Fitting a Nanobody to a DUF2007 Domain

A methionine on one of the target's helices anchors a small hydrophobic patch, with acidic residues along its borders. The target is a DUF2007 domain-containing protein from Verrucomicrobiota, and the binder is a nanobody. All structures and changes in binding described here came from computation, with nothing measured at the bench.

Target sequence: MITVAECANVDEALMIKSMLAGSGIEALVPDEFTAQNAPPYLFAGRGVRVQVNEDDAQNAREIIASLEIEES

Starting nanobody: QVQLVETGGGLVQAGGSLRLSCAASGNFSHKSAMGWYRQAPGKQRELVAAIMSNGAAYYADSVQGRFTISRDNAKNAVYLQMNSLTPEDTAVYFCNALSKKSKSYHGFALYWGQGTQVTVSS

Co-folded model of the target and the binder:
């Protein structure tokens, strides 16, 4: 399993997981349970992880990279 | 500024249909992922459906086959067609948009609308 995104909160992670699922890539949010029950300090550089199989990692990264970077 | 404005909520009888609309204001990205969460009283928020700019869509198991998400990239709008509604679909529905703050894999922004009430009576 390879981490392809680290999110500030579980809502962001689940949205990314859903994007990947809609594109046929199965993803896991291993911290989902912990992130729902823990203080927000999980945002400090690790975040809530979205993980995929190694075979899907490049495709998943390309899908995530297709999101436009926010201006300003 | 980025703002999401939901419309189309209301009261409907069980078995009925409703269409939600959400428009992003400003020059919000055509390449964002957009979607809908809902929250019923006393329950946690749940992701209902999401759609990418290329049209790839995800649905929660609870709505698969009854709800259809679509988007109009020219208008920066997303729609949720809700058919075969039941009282269990009663909730506040929130439009969402996901974008990146940077090229890194840990810089995201999730935007939320104000919510629109959907009430399904038996």
């Amino acid at each position: 399993m390879i981490t392809v995104a680290e999110c500030a909160n579980v809502d962001e992670a689940l949205m990314i997981k859903s994007m990947l699922a809609g594109s046929g890539i199965e993803a896991l949010v291993p911290d989902e349970f912990t992130a729902q029950n823990a203080p927000p300090y999980l945002f400090a550089g690790r975040g809530v992880r979205v993980q995929v199989n190694e075979d899907d990692a490049q495709n998943a990264r390309e899908i995530i990279a297709s999101l436009e970077i926010e201006e300003s | 500024q980025v703002q999401l404005v939901e419309t189309g909520g209301g009261l409907v009888q069980a078995g009925g249909s409703l269409r939600l609309s959400c428009a992003a204001s400003g020059n919000f990205s055509h390449k964002s992922a957009m979607g809908w969460y809902r929250q019923a009283p006393g329950k946690q928020r749940e992701l209902v459906a999401a759609i990418m700019s290329n049209g790839a869509a995800y649905y929660a198991d609870s709505v698969q086959g009854r709800f259809t998400i679509s988007r109009d990239n020219a208008k920066n709008a997303v729609y949720l067609q809700m058919n075969s509604l039941t009282p269990e679909d009663t909730a506040v529905y929130f439009c969402n948009a996901l974008s990146k703050k940077s090229k890194s894999y840990h810089g995201f922004a999730l935007y939320w609308g104000q919510g629109t009430q959907v009430t399904v009576s038996s």

Residues are numbered sequentially along each chain, without an antibody numbering scheme. The methionine, Met15, formed the patch with the target's Ile16, Met19, Ile64 and Leu67. The nanobody covered it with Ala33 in CDR1, Ala50 and Met52 in CDR2, and Leu98 and Phe108 in CDR3. Each step was made on the best design so far and compared with it.

The first step, A57G+L98D, was predicted to impair binding severely. The binder's Leu98 had rested on the target's Met15, Ile16 and Leu67, whereas Ala57 in CDR2 only grazed target Gly22. The variant could not be placed reliably on the target. Burying a charged aspartate among hydrophobic side chains was the likelier cause, and neither swap was kept.

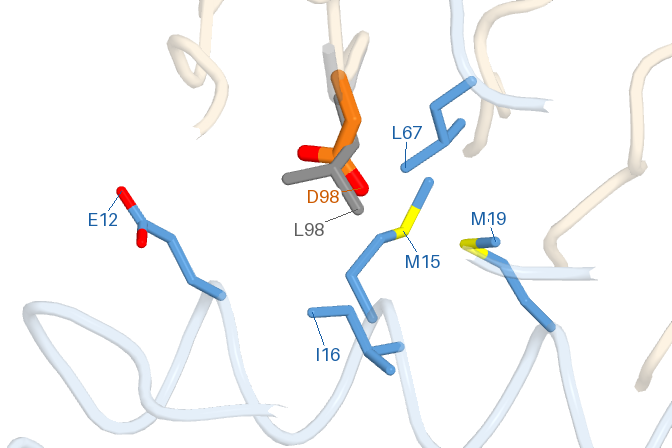
L98D laid onto the earlier design's pose, with the old side chain gray, the new one orange, and target residues including Met15, Ile16 and Leu67 blue. Dashes in these pictures mark polar contacts in a single prediction; only those that persist from model to model count as bonds in the text.

S29G+Y111F left predicted binding about the same and was not adopted. In CDR3, Phe111 still lay against target Glu70 but lacked the tyrosine's hydrogen bond to it. In CDR1, the bond from Ser29 to target Glu68 gave way to bonds from the backbone of Gly29, His30 and Lys31, which may have offset the lost hydroxyls.

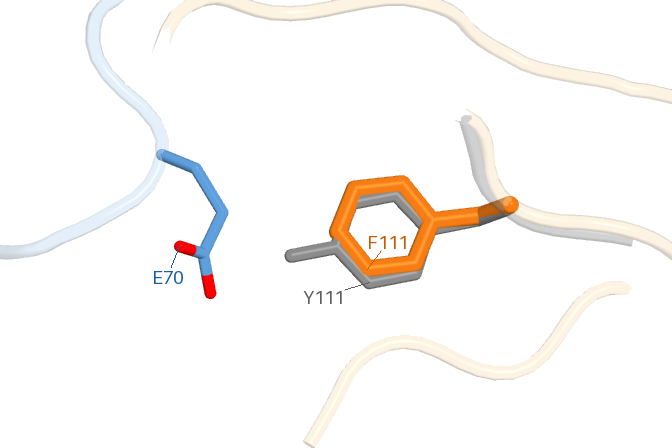
Y111F beside the target's Glu70.

With K31A+L98W, the prediction was a large impairment of binding. Lys31 in CDR1 had leaned on target Glu68, and the binder's Leu98 on the hydrophobic patch, but no dependable complex emerged for the variant. Tryptophan is hydrophobic too, so its bulk may have been the difficulty. Both swaps were dropped.

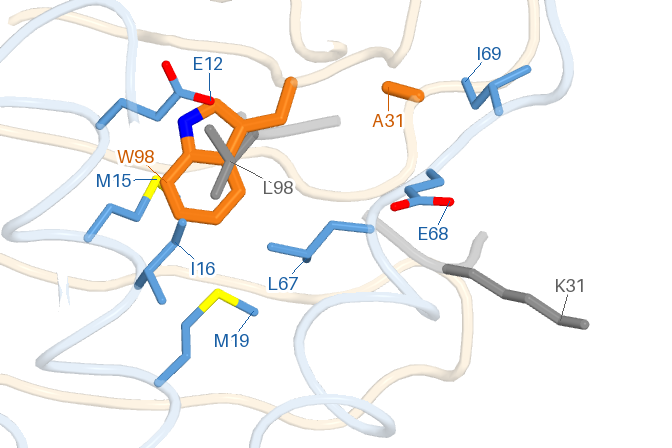
L98W and K31A near the target's Met15, Ile16, Leu67 and Glu68.

The next step, Y58T+H106Y, made no appreciable difference to predicted binding. Thr58 in CDR2 preserved the tyrosine's contacts with target Ser18 and Ala21 and added a hydrogen bond to the Ser18 backbone. Tyr106 in CDR3 lay against target Glu6, as histidine had. Neither original side chain seemed essential, but the starting design stayed in place.

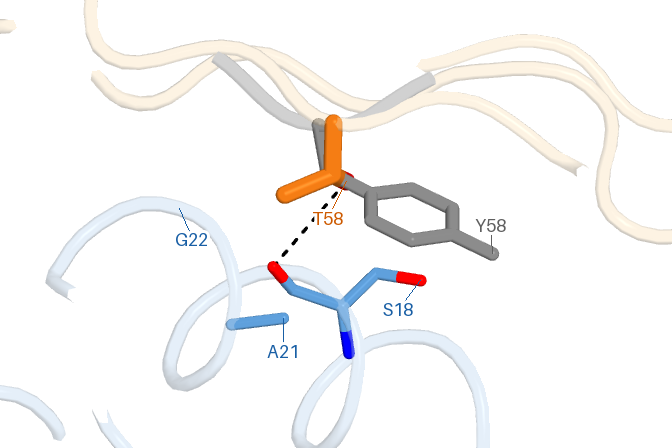
Y58T beside the target's Ser18, Ala21 and Gly22.

S29Y+Y58L was predicted to impair binding and was set aside. The binder's Leu58 still met target Ser18 and Ala21, but Tyr29 lost the serine's hydrogen bond to target Glu68 and found no lasting partner. The binder's Lys100 also shifted its backbone pairing, losing target Glu70 and gaining Leu67 and Ile69, while binder Ala50 left target Met15. The large ring may have disturbed the fit along the target's terminal loop.

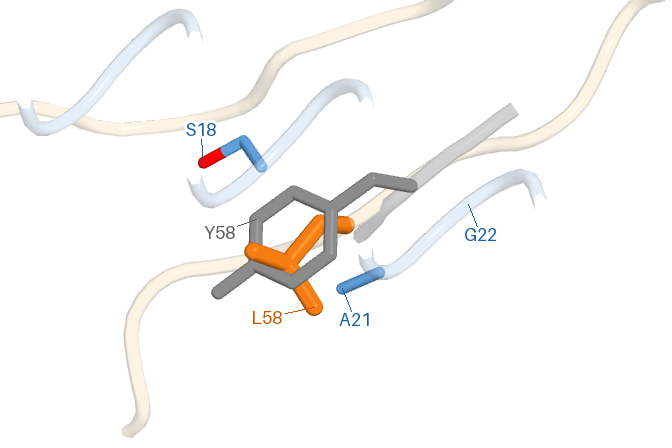
Y58L beside the target's Ser18, Ala21 and Gly22.

For L98Y+K100M, binding was predicted to be greatly impaired. Lys100 in CDR3 had lain across target Leu67 and Ile69, pairing its backbone with Glu68 and Glu70. The variant had no reliable placement and was discarded. Either swap could have been responsible, although the result echoed the earlier attempt to put a large ring at the binder's position 98.

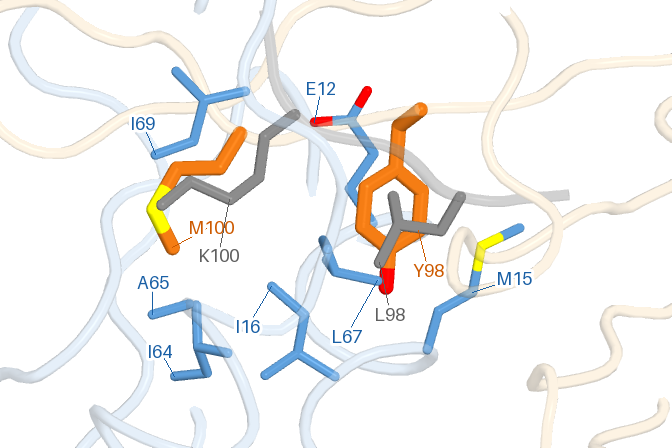
K100M and L98Y near the target's Met15, Ile16, Leu67 and Ile69.

S99R+K100R was predicted to improve binding. In CDR3, Ser99 had scarcely reached target Glu68 and Glu70, whereas Arg99 lay against both and formed a salt bridge with Glu68. Arg100 kept the lysine's contacts and also hydrogen-bonded to the backbone of target Ala65. Elsewhere, the binder's Tyr105 gained a hold on target Arg61. Long, positive side chains plausibly suited this acidic loop, though their separate contributions were unknown. The variant became the best design so far.

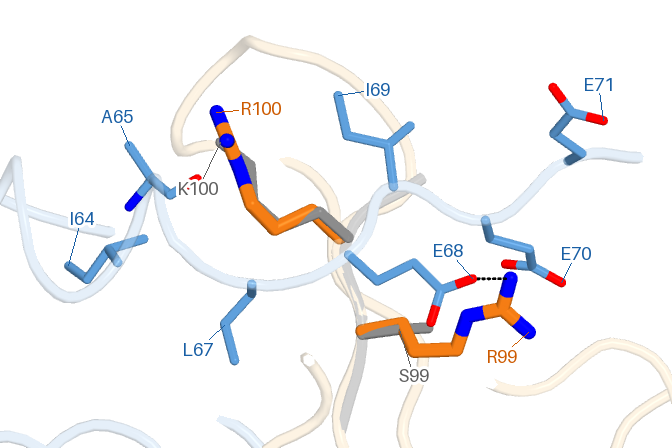
K100R and S99R along the target's Ala65, Leu67, Glu68, Ile69 and Glu70.

Predicted binding was essentially unchanged by K31S+Y105P, which was not carried forward. The binder's Ser31 all but lost touch with target Glu68. Pro105 in CDR3 gave up the tyrosine's contacts with target Arg61 and Ile64 but retained the backbone hydrogen bond to Glu6. The ring appeared dispensable, perhaps because the binder's Arg100 gained a bond to the backbone of target Leu67.

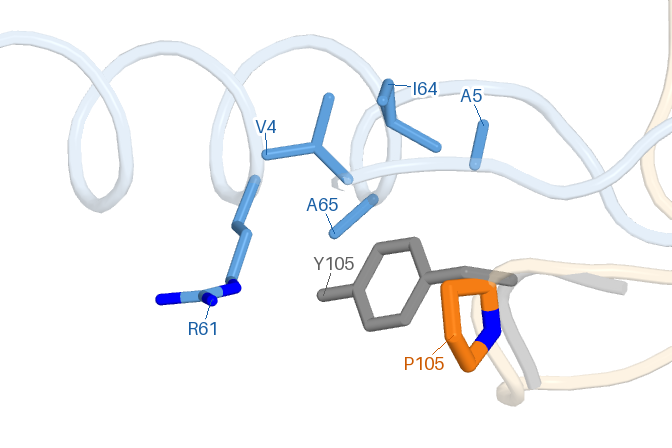
Y105P near the target's Val4, Ala5, Arg61 and Ile64.

The pair L98I+F108I was predicted to impair binding. The binder's Ile98 touched the same residues as leucine had. Its Phe108, however, had spanned target Ala5, Cys7, Ile16 and Ile64, and Ile108 reached only Glu12 and Ile16. Binder Tyr105 also lost its backbone bond to target Glu6. The smaller side chain at 108 probably underfilled the pocket between strand and helices, and the pair was rejected.

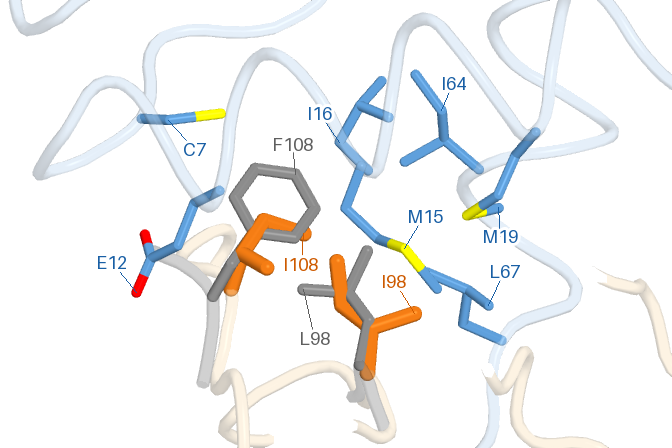
F108I and L98I among the target's Cys7, Met15, Ile16, Ile64 and Leu67.

Y58N+L110V impaired binding in the prediction and was not kept. The binder's Asn58 held on to target Ser18 and Ala21, adding a hydrogen bond to the serine. In CDR3, Leu110 had covered target Asp11 and Glu12, but Val110 reached only Glu12, and binder Leu98 slipped off target Ile16. Since a small polar residue had been tolerated at 58, the shorter valine was the stronger suspect.

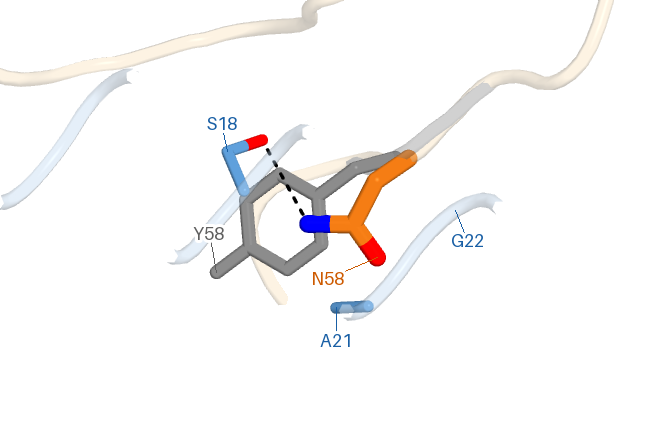
Y58N beside the target's Ser18, Ala21 and Gly22.

Next came Y58R+R100Y, predicted to impair binding sharply. The swaps replaced the binder's tyrosine next to target Ser18 and Ala21 and the arginine that had bonded to the backbone of target Ala65. A rigid ring may have been a poor substitute for that flexible, positive side chain, but without a trustworthy complex the cause stayed uncertain. Neither swap was retained.

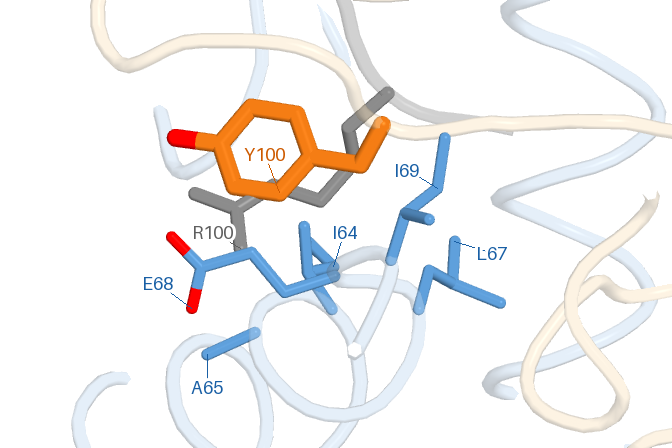
R100Y near the target's Ala65, Leu67, Glu68 and Ile69.

R99L+R100E was predicted to impair binding heavily and was likewise discarded. The variant could not be positioned with confidence. The binder's Leu99 could offer no salt bridge to target Glu68, and Glu100 put negative charge where the binder had faced Glu68 and Glu70, so repulsion was a reasonable inference.

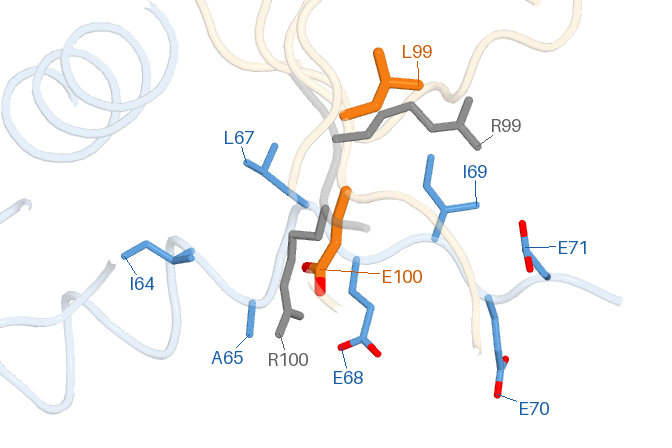
R100E and R99L near the target's Leu67, Glu68, Glu70 and Glu71.

With Y105P+F108N, binding was predicted to be impaired. The binder's Pro105 again kept the backbone bond to target Glu6, but Asn108 touched only Ile16 in the target pocket that phenylalanine had filled. Because the proline had appeared in a neutral step, the small, polar asparagine probably explained the loss. The best design so far remained as it was.

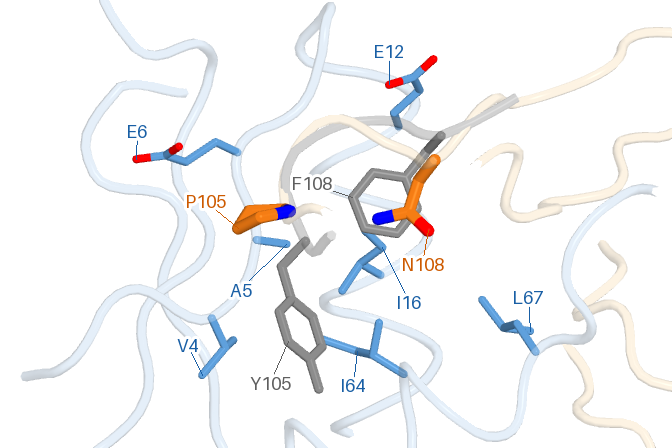
F108N and Y105P near the target's Ala5, Glu6, Ile16 and Ile64.

G107F+F108L, both in CDR3, was predicted to impair binding and was dropped. Gly107 had only brushed target Glu6, and Phe107 found no stable contact. Leu108 retained only target Ile16, and the binder's Tyr105 lost its hydrogen bonds to target Glu6 and Arg61. Hydrophobicity alone seemed insufficient at 108, and a ring next door did not compensate.

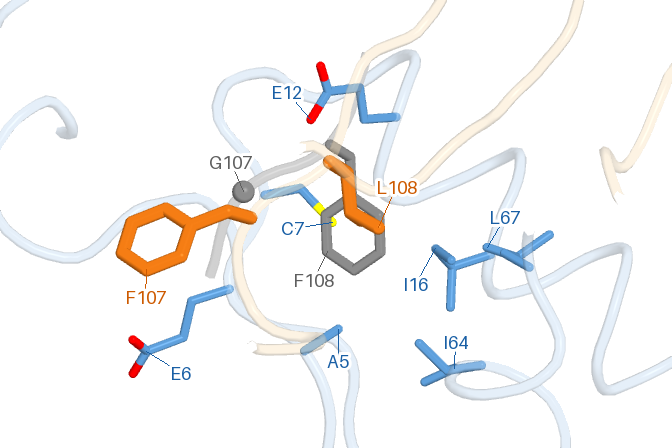
F108L and G107F near the target's Ala5, Glu6, Cys7, Ile16 and Ile64.

For A50T+H106S, the prediction was improved binding. In CDR2, Ala50 had touched only target Met15, while Thr50 also met Ser18 and hydrogen-bonded to it. The binder's Asn96 gained contact with target Met15 as its Leu47 lost it, and Ser106 largely let go of target Glu6. Threonine offers a methyl group and a hydroxyl, a likely match for neighboring methionine and serine, though it was never tested alone. Both swaps joined the arginines.

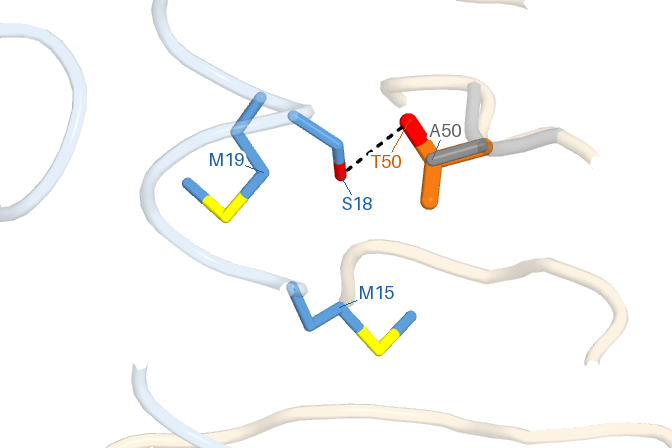
A50T against the target's Met15, Ser18 and Met19.

K31L+A33L, in CDR1, was predicted to improve binding, and both swaps were kept. Ala33 had reached only target Met19, whereas Leu33 spanned Met15, Met19 and Leu67. Leu31 bonded to target Glu68 through its backbone, and the binder's Ser32 gained contact with target Leu67 and hydrogen bonds to Glu68. That glutamate lost its bond from binder Ser29 and its salt bridge with binder Arg99. Fuller coverage of the hydrophobic patch may have outweighed those losses.

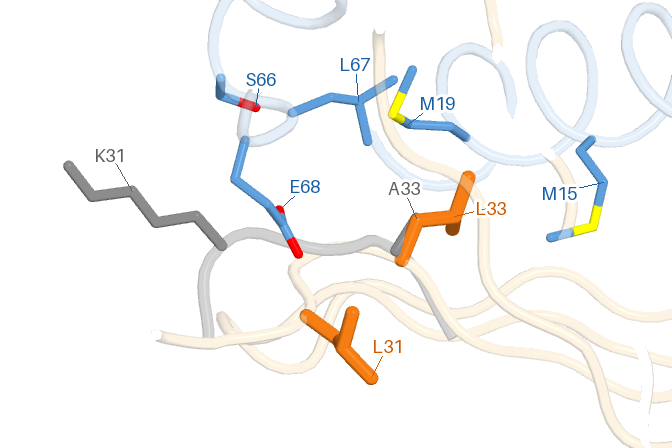
A33L and K31L near the target's Met15, Met19, Leu67 and Glu68.

The best design overall carried K31L+A33L+A50T+S99R+K100R+H106S. It was predicted to bind far better than the starting nanobody, and its interface was modelled with confidence.

Final nanobody: QVQLVETGGGLVQAGGSLRLSCAASGNFSHLSLMGWYRQAPGKQRELVATIMSNGAAYYADSVQGRFTISRDNAKNAVYLQMNSLTPEDTAVYFCNALRRKSKSYSGFALYWGQGTQVTVSS

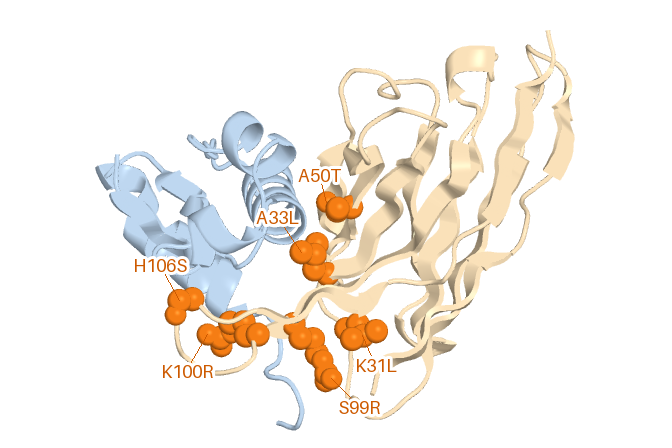
The whole final complex, with the target pale blue, the binder pale orange, and side chains that differ from the start as orange spheres.

Against this target, the predictions favor a binder that fills the hydrophobic patch with closely fitted side chains: leucine at 98 over target Met15, Ile16 and Leu67, leucine at 33 across the methionines, and phenylalanine at 108 between strand and helices. Around that core, they favor threonine at 50 beside target Ser18, leucine at 110 over target Asp11 and Glu12, and arginines at 99 and 100 along the acidic loop, with the backbone pairing there intact. Binder positions 31, 58, 105, 106 and 111 appeared more forgiving. Because the swaps came in pairs, each preference remains an inference. The predictions argue against an acid or a large ring at 98, a smaller side chain at 108 or 110, a bulky residue at 29, and the loss of positive charge at 100.